Student: The target is a YbjN domain-containing protein from Actinomycetes, possibly a single domain of it, and the binder is a nanobody.

Target sequence: MGEEISHREAVAEVLRAALDDSGIAWDQPSSDPWTFVAQLPGTRKLSTTCSLRVGEQTLSLNAFVVRRPDENFEEFYRWMLERNTRIYGLSYALDRLGDVYLVGRLPLSAVTPDEIDRLLGTVLENADEPFNQLLELGFASAIRREWEWRVKRGESTRNLEAFGRITGADE

Starting nanobody: EVKLVESGGGLVQPGGSLRLSCAASGSDSFLHTMGWYRQTPGKQRDLVADITIFGKTKYGDSVKGRFTISRDNTKNTVYLQMNSLKPEDTAVYYCYGQTASGEKYWGQGTQVTVSS

Predicted complex (target, then binder):
């Protein structure tokens, strides 16, 4: 039979084709051809970087959500832990620096085009959709200082309009 | 929470065309999948077409080649172009949307009638 294509190789081809068919920009690090780094366009964030690695037994997904929060850690992490109960296939987690990711694994036998599409949609639903809410929870002081600085200098505050509850612009 | 607002239904002759639109609104209205189901009296709702936020489409067998679904993610709006309409396409067409976690939302429905 020559060398039969491995299950791992077949899954990698399914992933590649799914990304291409969806028009998602992706690249592979030269040091690890089993990793696909995808840039998911969002509406709140410019993009969400999503790393998918085809392992020997699992497909692993890691998507950057937001850097370590500045403040309000208990409420910030509680929000994430409570939301974890409703997220399909992924969970919020912290890396060693405290940066927030969505992470998950699925067995290679579960990797289908529909499952990939669903998992990538889950990333947007939980990294992009709630982005402003996460900023309000963990970065309120930084947002307020940026607003005050821009007002003081007479600069545009247009990119802060979503945060009127914090800045006081809605009053 | 999420509201789906349909437009574009009506009466058309066999062989004619209609274009349905459905816009999603409400706070934090992210929908992984949007599309249409249709229902005739006494039957279950059948999938007409849907499209994911990434552009992956599914069509019901009876509409393939005649209907085209498309989506504008910046407007949270999905469109259904219905060509070569037949009397059997007469139904109430419901917009639907679904989150990645499986939560579903339905529009109020719009009547499409194909009759000579």
């Amino acid at each position: 039979m020559g060398e039969e294509i491995s299950h791992r190789e077949a899954v990698a081809e399914v992933l590649r084709a799914a990304l291409d068919d969806s028009g998602i920009a992706w690249d592979q690090p030269s040091s690890d051809p089993w990793t696909f780094v995808a840039q998911l366009p969002g509406t709140r964030k410019l993009s969400t970087t999503c790393s998918l690695r085809v392992g020997e037994q699992t497909l692993s997904l890691n998507a950057f959500v937001v850097r370590r929060p500045d403040e309000n850690f208990e409420e910030f992490y509680r929000w994430m832990l409570e939301r974890n109960t409703r997220i399909y296939g992924l969970s919020y987690a912290l890396d060693r620096l405290g940066d927030v990711y969505l992470v998950g694994r699925l067995p290679l036998s579960a990797v289908t085009p529909d499952e990939i599409d669903r998992l990538l949609g889950t990333v947007l639903e939980n990294a992009d959709e709630p982005f402003n809410q996460l900023l309000e929870l963990g970065f309120a002081s930084a947002i307020r200082r940026e607003w005050e600085w821009r007002v003081k200098r007479g600069e545009s505050t247009r990119n802060l309009e979503a945060f009127g509850r914090i800045t006081g612009a809605d009053e | 929470e999420v509201k789906l607002v349909e437009s574009g239904g009506g009466l058309v002759q066999p062989g004619g065309s209609l274009r349905l639109s459905c816009a999603a609104s409400g706070s934090d209205s992210f929908l992984h999948t949007m599309g249409w189901y249709r229902q005739t009296p006494g039957k279950q709702r059948d999938l007409v077409a849907d499209i994911t936020i990434f552009g992956k489409t599914k069509y019901g067998d009876s509409v393939k080649g005649r209907f085209t679904i498309s989506r504008d993610n910046t407007k949270n709006t999905v469109y259904l172009q219905m060509n070569s309409l037949k009397p059997e396409d007469t139904a109430v067409y419901y917009c639907y949307g679904q989150t990645a976690s499986g939560e579903k939302y339905w529009g109020q429905g719009t009547q499409v009638t194909v009759s000579s």

Where does the nanobody sit?

Tutor: On a mostly helical surface rich in acidic residues. Every structure and every effect on binding here is computed rather than measured. Numbering is sequential along each chain, with no antibody scheme. Binder His32 and Thr52 hydrogen-bond to target Asp117, binder Lys56 and Lys58 form salt bridges with target Asp114, and binder Phe54 covers target Ile24, Leu120, Gly121 and Leu124.

Student: Should I prioritize binder Asp28 to Asn, in CDR1, when choosing which binders to make?

Tutor: No particular reason; predicted binding is about the same. Asp28 lies against target Glu129, a like charge. Asn removes that repulsion but hardly reaches the glutamate, so the effects may cancel. The starting nanobody remains the working design.

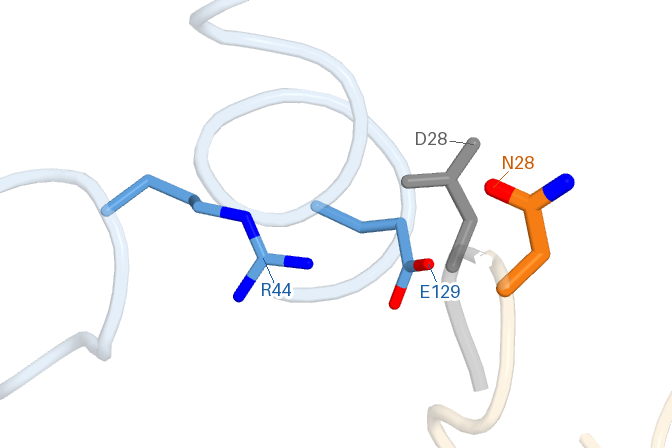
Binder Asp28 to Asn near target Arg44 and Glu129, with the old side chain gray, the new one orange and target residues blue. Dashes in these pictures mark polar contacts in a single prediction; only those that persist from model to model count as bonds in the text.

Student: Does the Lys56 to Phe variant, in CDR2, hold on to the target more tightly?

Tutor: Seemingly not; its predicted grip loosens, so it is dropped. Phe cannot replace the lysine's salt bridge with target Asp114, and a rigid ring may fit this polar spot poorly. That is an inference, since the variant cannot be placed reliably.

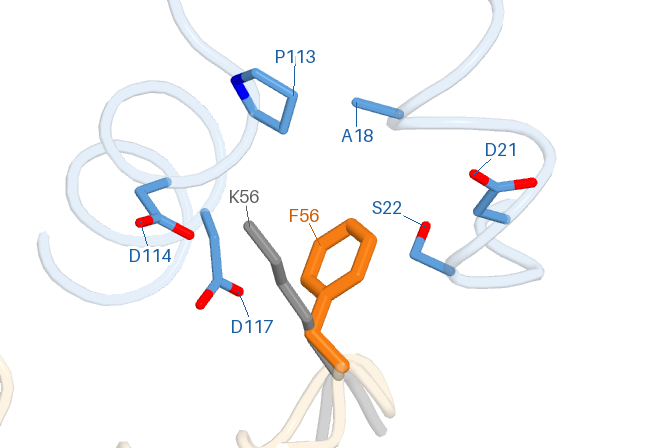
Binder Lys56 to Phe near target Ser22, Pro113, Asp114 and Asp117.

Student: If Ser29 to Lys were made in CDR1, would you call the result a stronger or weaker binder?

Tutor: Much stronger, as predicted. Ser29 only grazes target Glu129, whereas Lys29 rests against it and hydrogen-bonds to it through its backbone. Binder Phe30 gains a backbone bond to the same glutamate, and binder Lys56 settles against target Pro113 and Asp114. A positive charge plausibly helps seat the loop on this acidic surface. Lys29 joins the working design.

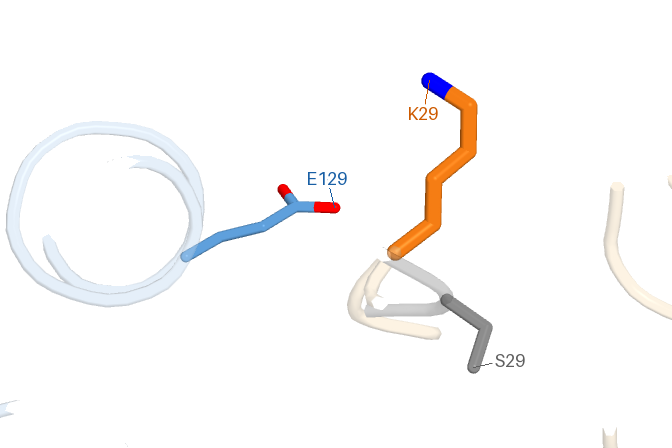
Binder Ser29 to Lys beside target Glu129.

Student: Should I prioritize binder Asp28 to Arg together with Lys29 to Ala?

Tutor: No, deprioritize the pair; predicted binding falls sharply. In the working design, Asp28 now forms a salt bridge and a backbone hydrogen bond with target Arg44. Arg28 would face a like charge there, while Ala29 removes the long side chain beside target Glu129. The variant has no dependable placement, and neither mutation can be blamed alone.

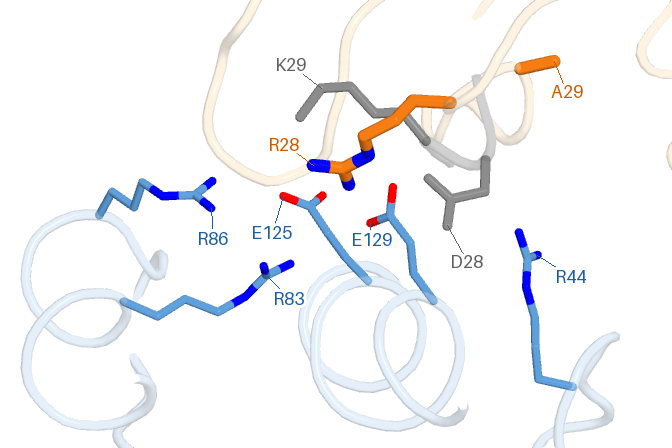
Binder Asp28 to Arg and Lys29 to Ala, overlaid on the earlier pose, near target Arg44, Glu125 and Glu129.

Student: Does the Ala100 to Lys variant, in CDR3, grip more tightly?

Tutor: Seemingly not; its modelled grip is far looser, so Ala stays. Ala100 nestles against target Gly121 and Thr122 while its backbone bonds to target Arg118 and Glu125. The variant's contacts are uncertain, but lysine probably lacks room so close to the helix.

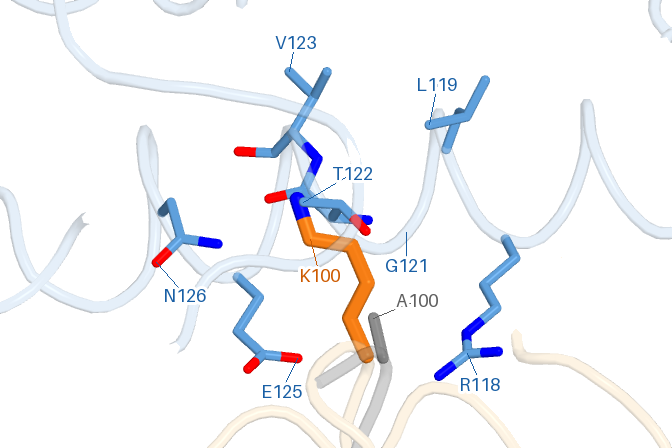
Binder Ala100 to Lys, overlaid on the earlier pose, near target Arg118, Gly121, Thr122 and Glu125.

Student: Would Thr99 to Ser, also in CDR3, give a stronger or weaker binder?

Tutor: Weaker, by prediction, so Thr stays. Both residues merely brush target Glu125, so their own contacts don't explain it. Binder His32 loses its contact with target Arg118, which may point to an indirect effect.

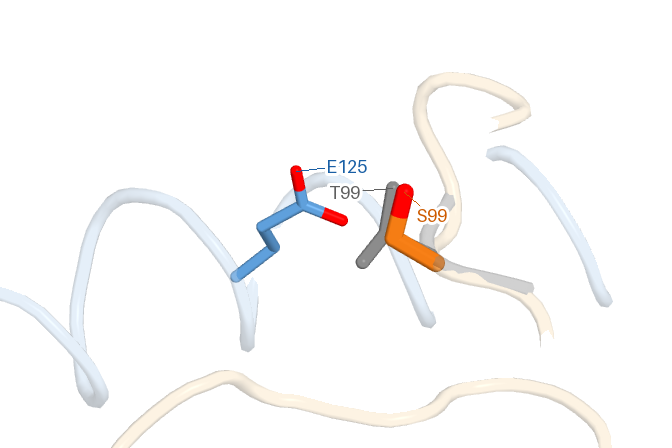
Binder Thr99 to Ser beside target Glu125.

Student: Does Ser101 to Asn, in the same loop, deserve priority?

Tutor: Yes; predicted binding rises. Ser101 hydrogen-bonds to target Glu125. The longer amide keeps that bond and also reaches the backbone of target Arg86 and Tyr88, apparently tying CDR3 to a second stretch of the target. Asn101 enters the working design.

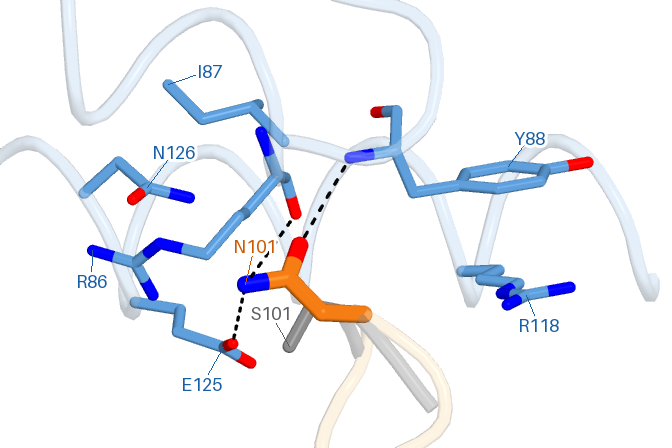
Binder Ser101 to Asn near target Arg86, Tyr88 and Glu125.

Student: Does the binder hold on more tightly with Lys56 to Met?

Tutor: Seemingly not; its computed grip stays similar, and Lys remains. Met gives up the salt bridge with target Asp114 but still lies along target Pro113, Asp114 and Asp117, while binder Ala100 picks up contact with target Gly121. This suggests a flexible chain can serve here without the charge.

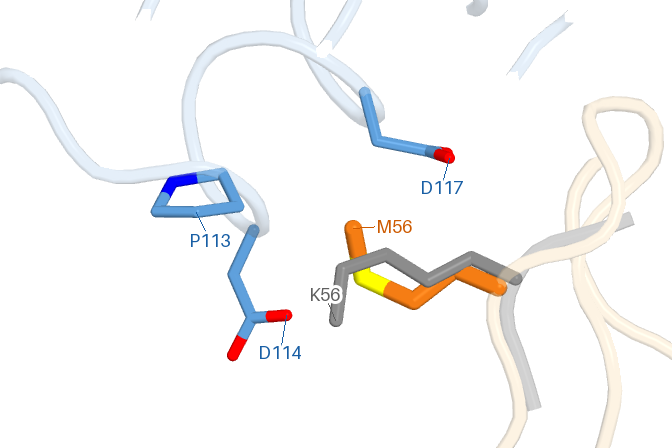
Binder Lys56 to Met near target Pro113, Asp114 and Asp117.

Student: With Thr52 to Ser in CDR2 and Asn101 to Leu in CDR3, is the binder stronger or weaker?

Tutor: Far weaker in the prediction, so neither is kept. Ser52 retains the hydrogen bond to target Asp117 but loses threonine's close fit against it. Leu101 touches target Arg86 and Tyr88, but its side chain cannot hydrogen-bond to them or to target Glu125. The nanobody shifts, losing contacts that include its Asp28 salt bridge to target Arg44. Either mutation, or both, could be responsible.

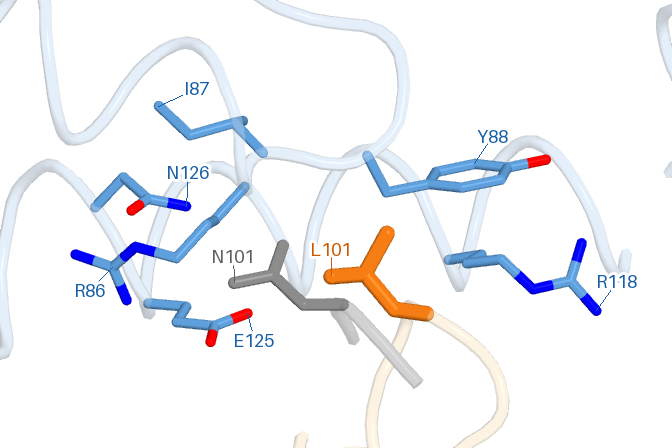
Binder Asn101 to Leu near target Arg86, Tyr88 and Glu125.

Student: Should I prioritize binder Lys56 to Asn plus Thr99 to Tyr?

Tutor: No particular reason; expected binding is about level, and the working design stands. Asn56 trades the salt bridge for hydrogen bonds to target Ser22 and Asp117, and Tyr99 leans more fully on target Glu125. However, binder Phe30 and Asn101 lose their bonds to target Glu129 and Tyr88, respectively, and binder Asp28 nears the like charge of that glutamate. Gains and losses may balance.

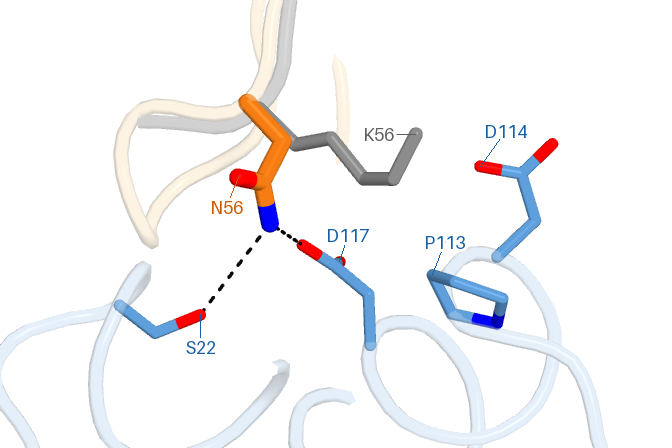
Binder Lys56 to Asn near target Ser22, Asp114 and Asp117.

Student: Does the Phe30 to Ser variant, in CDR1, hold on more tightly?

Tutor: Seemingly not; its predicted grip is comparable, so it isn't adopted. Ser loses the ring's contacts with target Leu124, Glu125, Asp128 and Glu129 but keeps the backbone bond to Glu129. The ring apparently adds little among these mostly acidic neighbors.

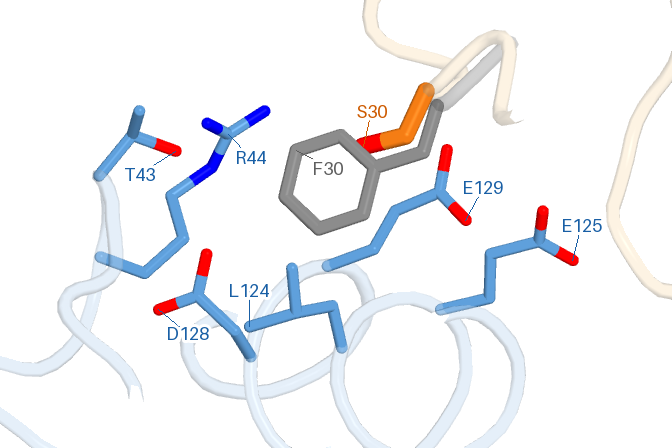
Binder Phe30 to Ser near target Leu124, Glu125, Asp128 and Glu129.

Student: Would the binder be stronger or weaker with Thr52 to Ser and Lys56 to Glu?

Tutor: Much weaker, as modelled, and both are discarded. No trustworthy pose emerges, but Glu56 would replace a salt bridge with a negative charge near target Asp114 and Asp117. Repulsion is plausible, though Ser52 appears in both poorly performing pairs involving CDR2 and may contribute.

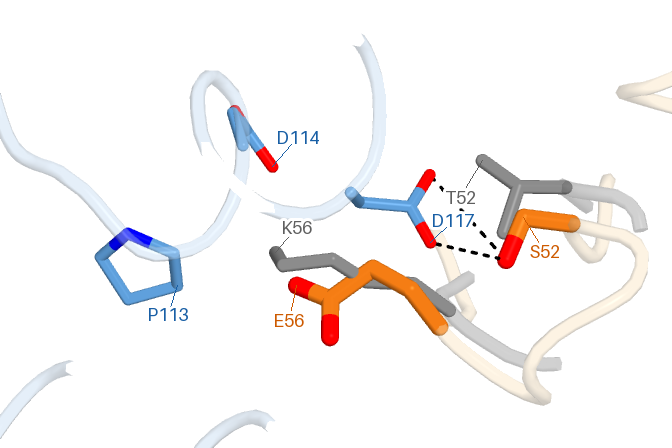
Binder Lys56 to Glu and Thr52 to Ser near target Pro113, Asp114 and Asp117.

Student: Is binder Phe30 to Ile one to prioritize?

Tutor: Yes; predicted binding improves, and Ile30 joins the working design. It no longer touches target Asp128 but keeps the contacts with target Leu124, Glu125 and Glu129, including the backbone bond. Binder Ile53 now reaches target Leu124 too, perhaps because the compact, branched side chain allows a closer fit.

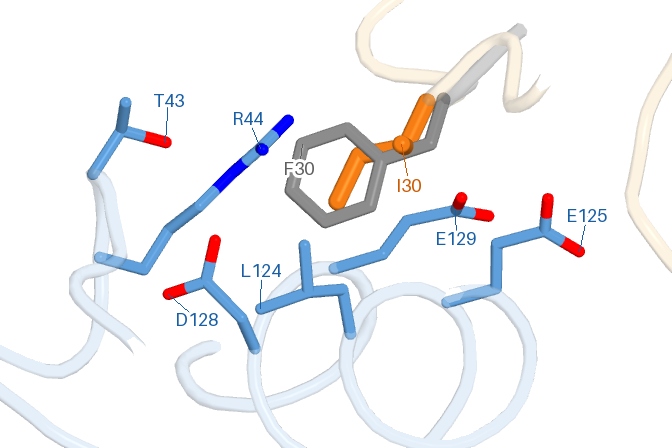
Binder Phe30 to Ile near target Leu124, Glu125, Asp128 and Glu129.

Student: Does the variant with Leu31 to Ile in CDR1 and Asn101 back to Ser in CDR3 grip more tightly?

Tutor: Seemingly yes; its predicted grip tightens, and both are carried forward. Neither Leu31 nor Ile31 makes lasting contact with the target. Ser101 gives up the bonds to target Arg86 and Tyr88 and a contact with target Ile87, bonding through its backbone to target Glu125. Binder Ala100 gains contact with target Gly121. These contacts don't clearly explain the gain, and neither mutation can take sole credit.

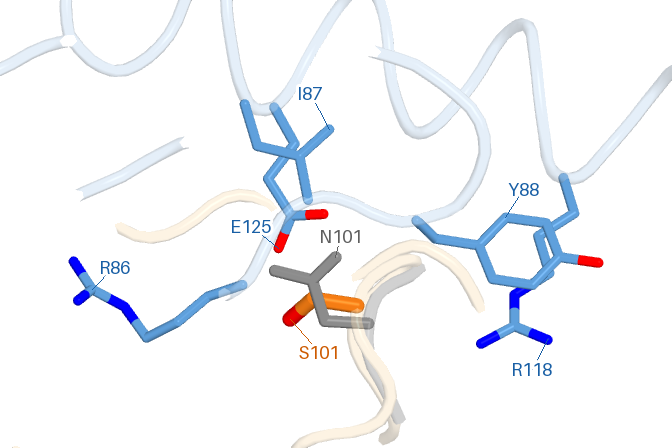
Binder Asn101 to Ser near target Arg86, Ile87, Tyr88 and Glu125.

Student: If binder Ile30 to Pro were made, would the result be stronger or weaker?

Tutor: Weaker, by prediction, so Ile stays. Pro30 keeps no stable contact with the target, and binder Ile53 leaves target Leu124. Proline lacks a backbone NH and restricts loop shape, which may explain losing the bond to target Glu129 that Phe, Ser and Ile all make.

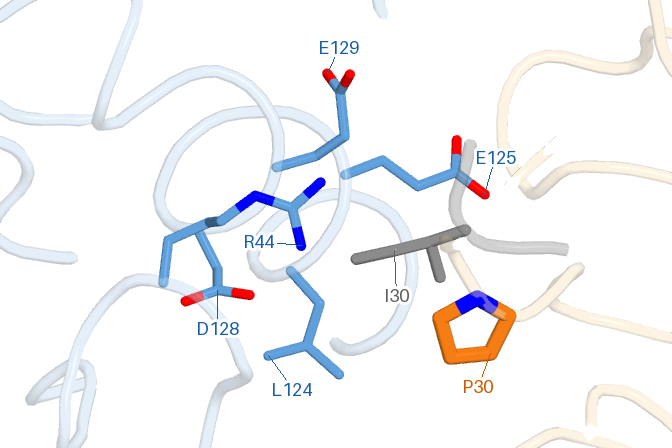
Binder Ile30 to Pro near target Leu124, Glu125 and Glu129.

Student: Which design is best overall?

Tutor: The nanobody carrying Ser29 to Lys, Phe30 to Ile and Leu31 to Ile. It is predicted to bind far better than the start, with a confidently modelled interface.

Final sequence: EVKLVESGGGLVQPGGSLRLSCAASGSDKIIHTMGWYRQTPGKQRDLVADITIFGKTKYGDSVKGRFTISRDNTKNTVYLQMNSLKPEDTAVYYCYGQTASGEKYWGQGTQVTVSS

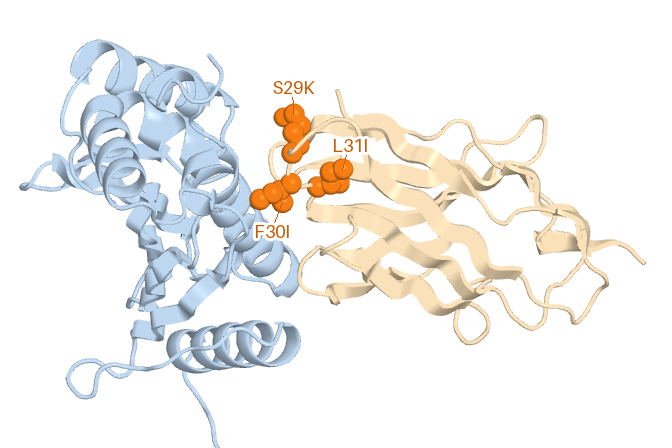
The final complex, with the target pale blue, the binder pale orange and side chains that differ from the start as orange spheres.

Student: What does this target want from a binder?

Tutor: The predictions favor a hydrophobic center with polar anchors around it. Binder Ile30, Ile53 and Phe54 gather around target Leu124, while binder His32 and Thr52 hydrogen-bond to target Asp117, although positions 32, 53 and 54 are never varied. In CDR1, they favor Lys29 beside target Glu129, a branched residue at 30 with its backbone free to bond there, and Asp28 near target Arg44.

Binder position 56 suits a flexible Lys or Met, and position 100 a small Ala. Position 101 does well with a polar residue, with Ser favored in combination with Ile31. The predictions argue against binder Pro30, Phe56, Ser99 and Lys100 and, from paired mutations only, against Arg28 with Ala29, or Ser52 with either Glu56 or Leu101. Even on this acidic surface, added positive charge seems to help only where it has room and a suitable partner.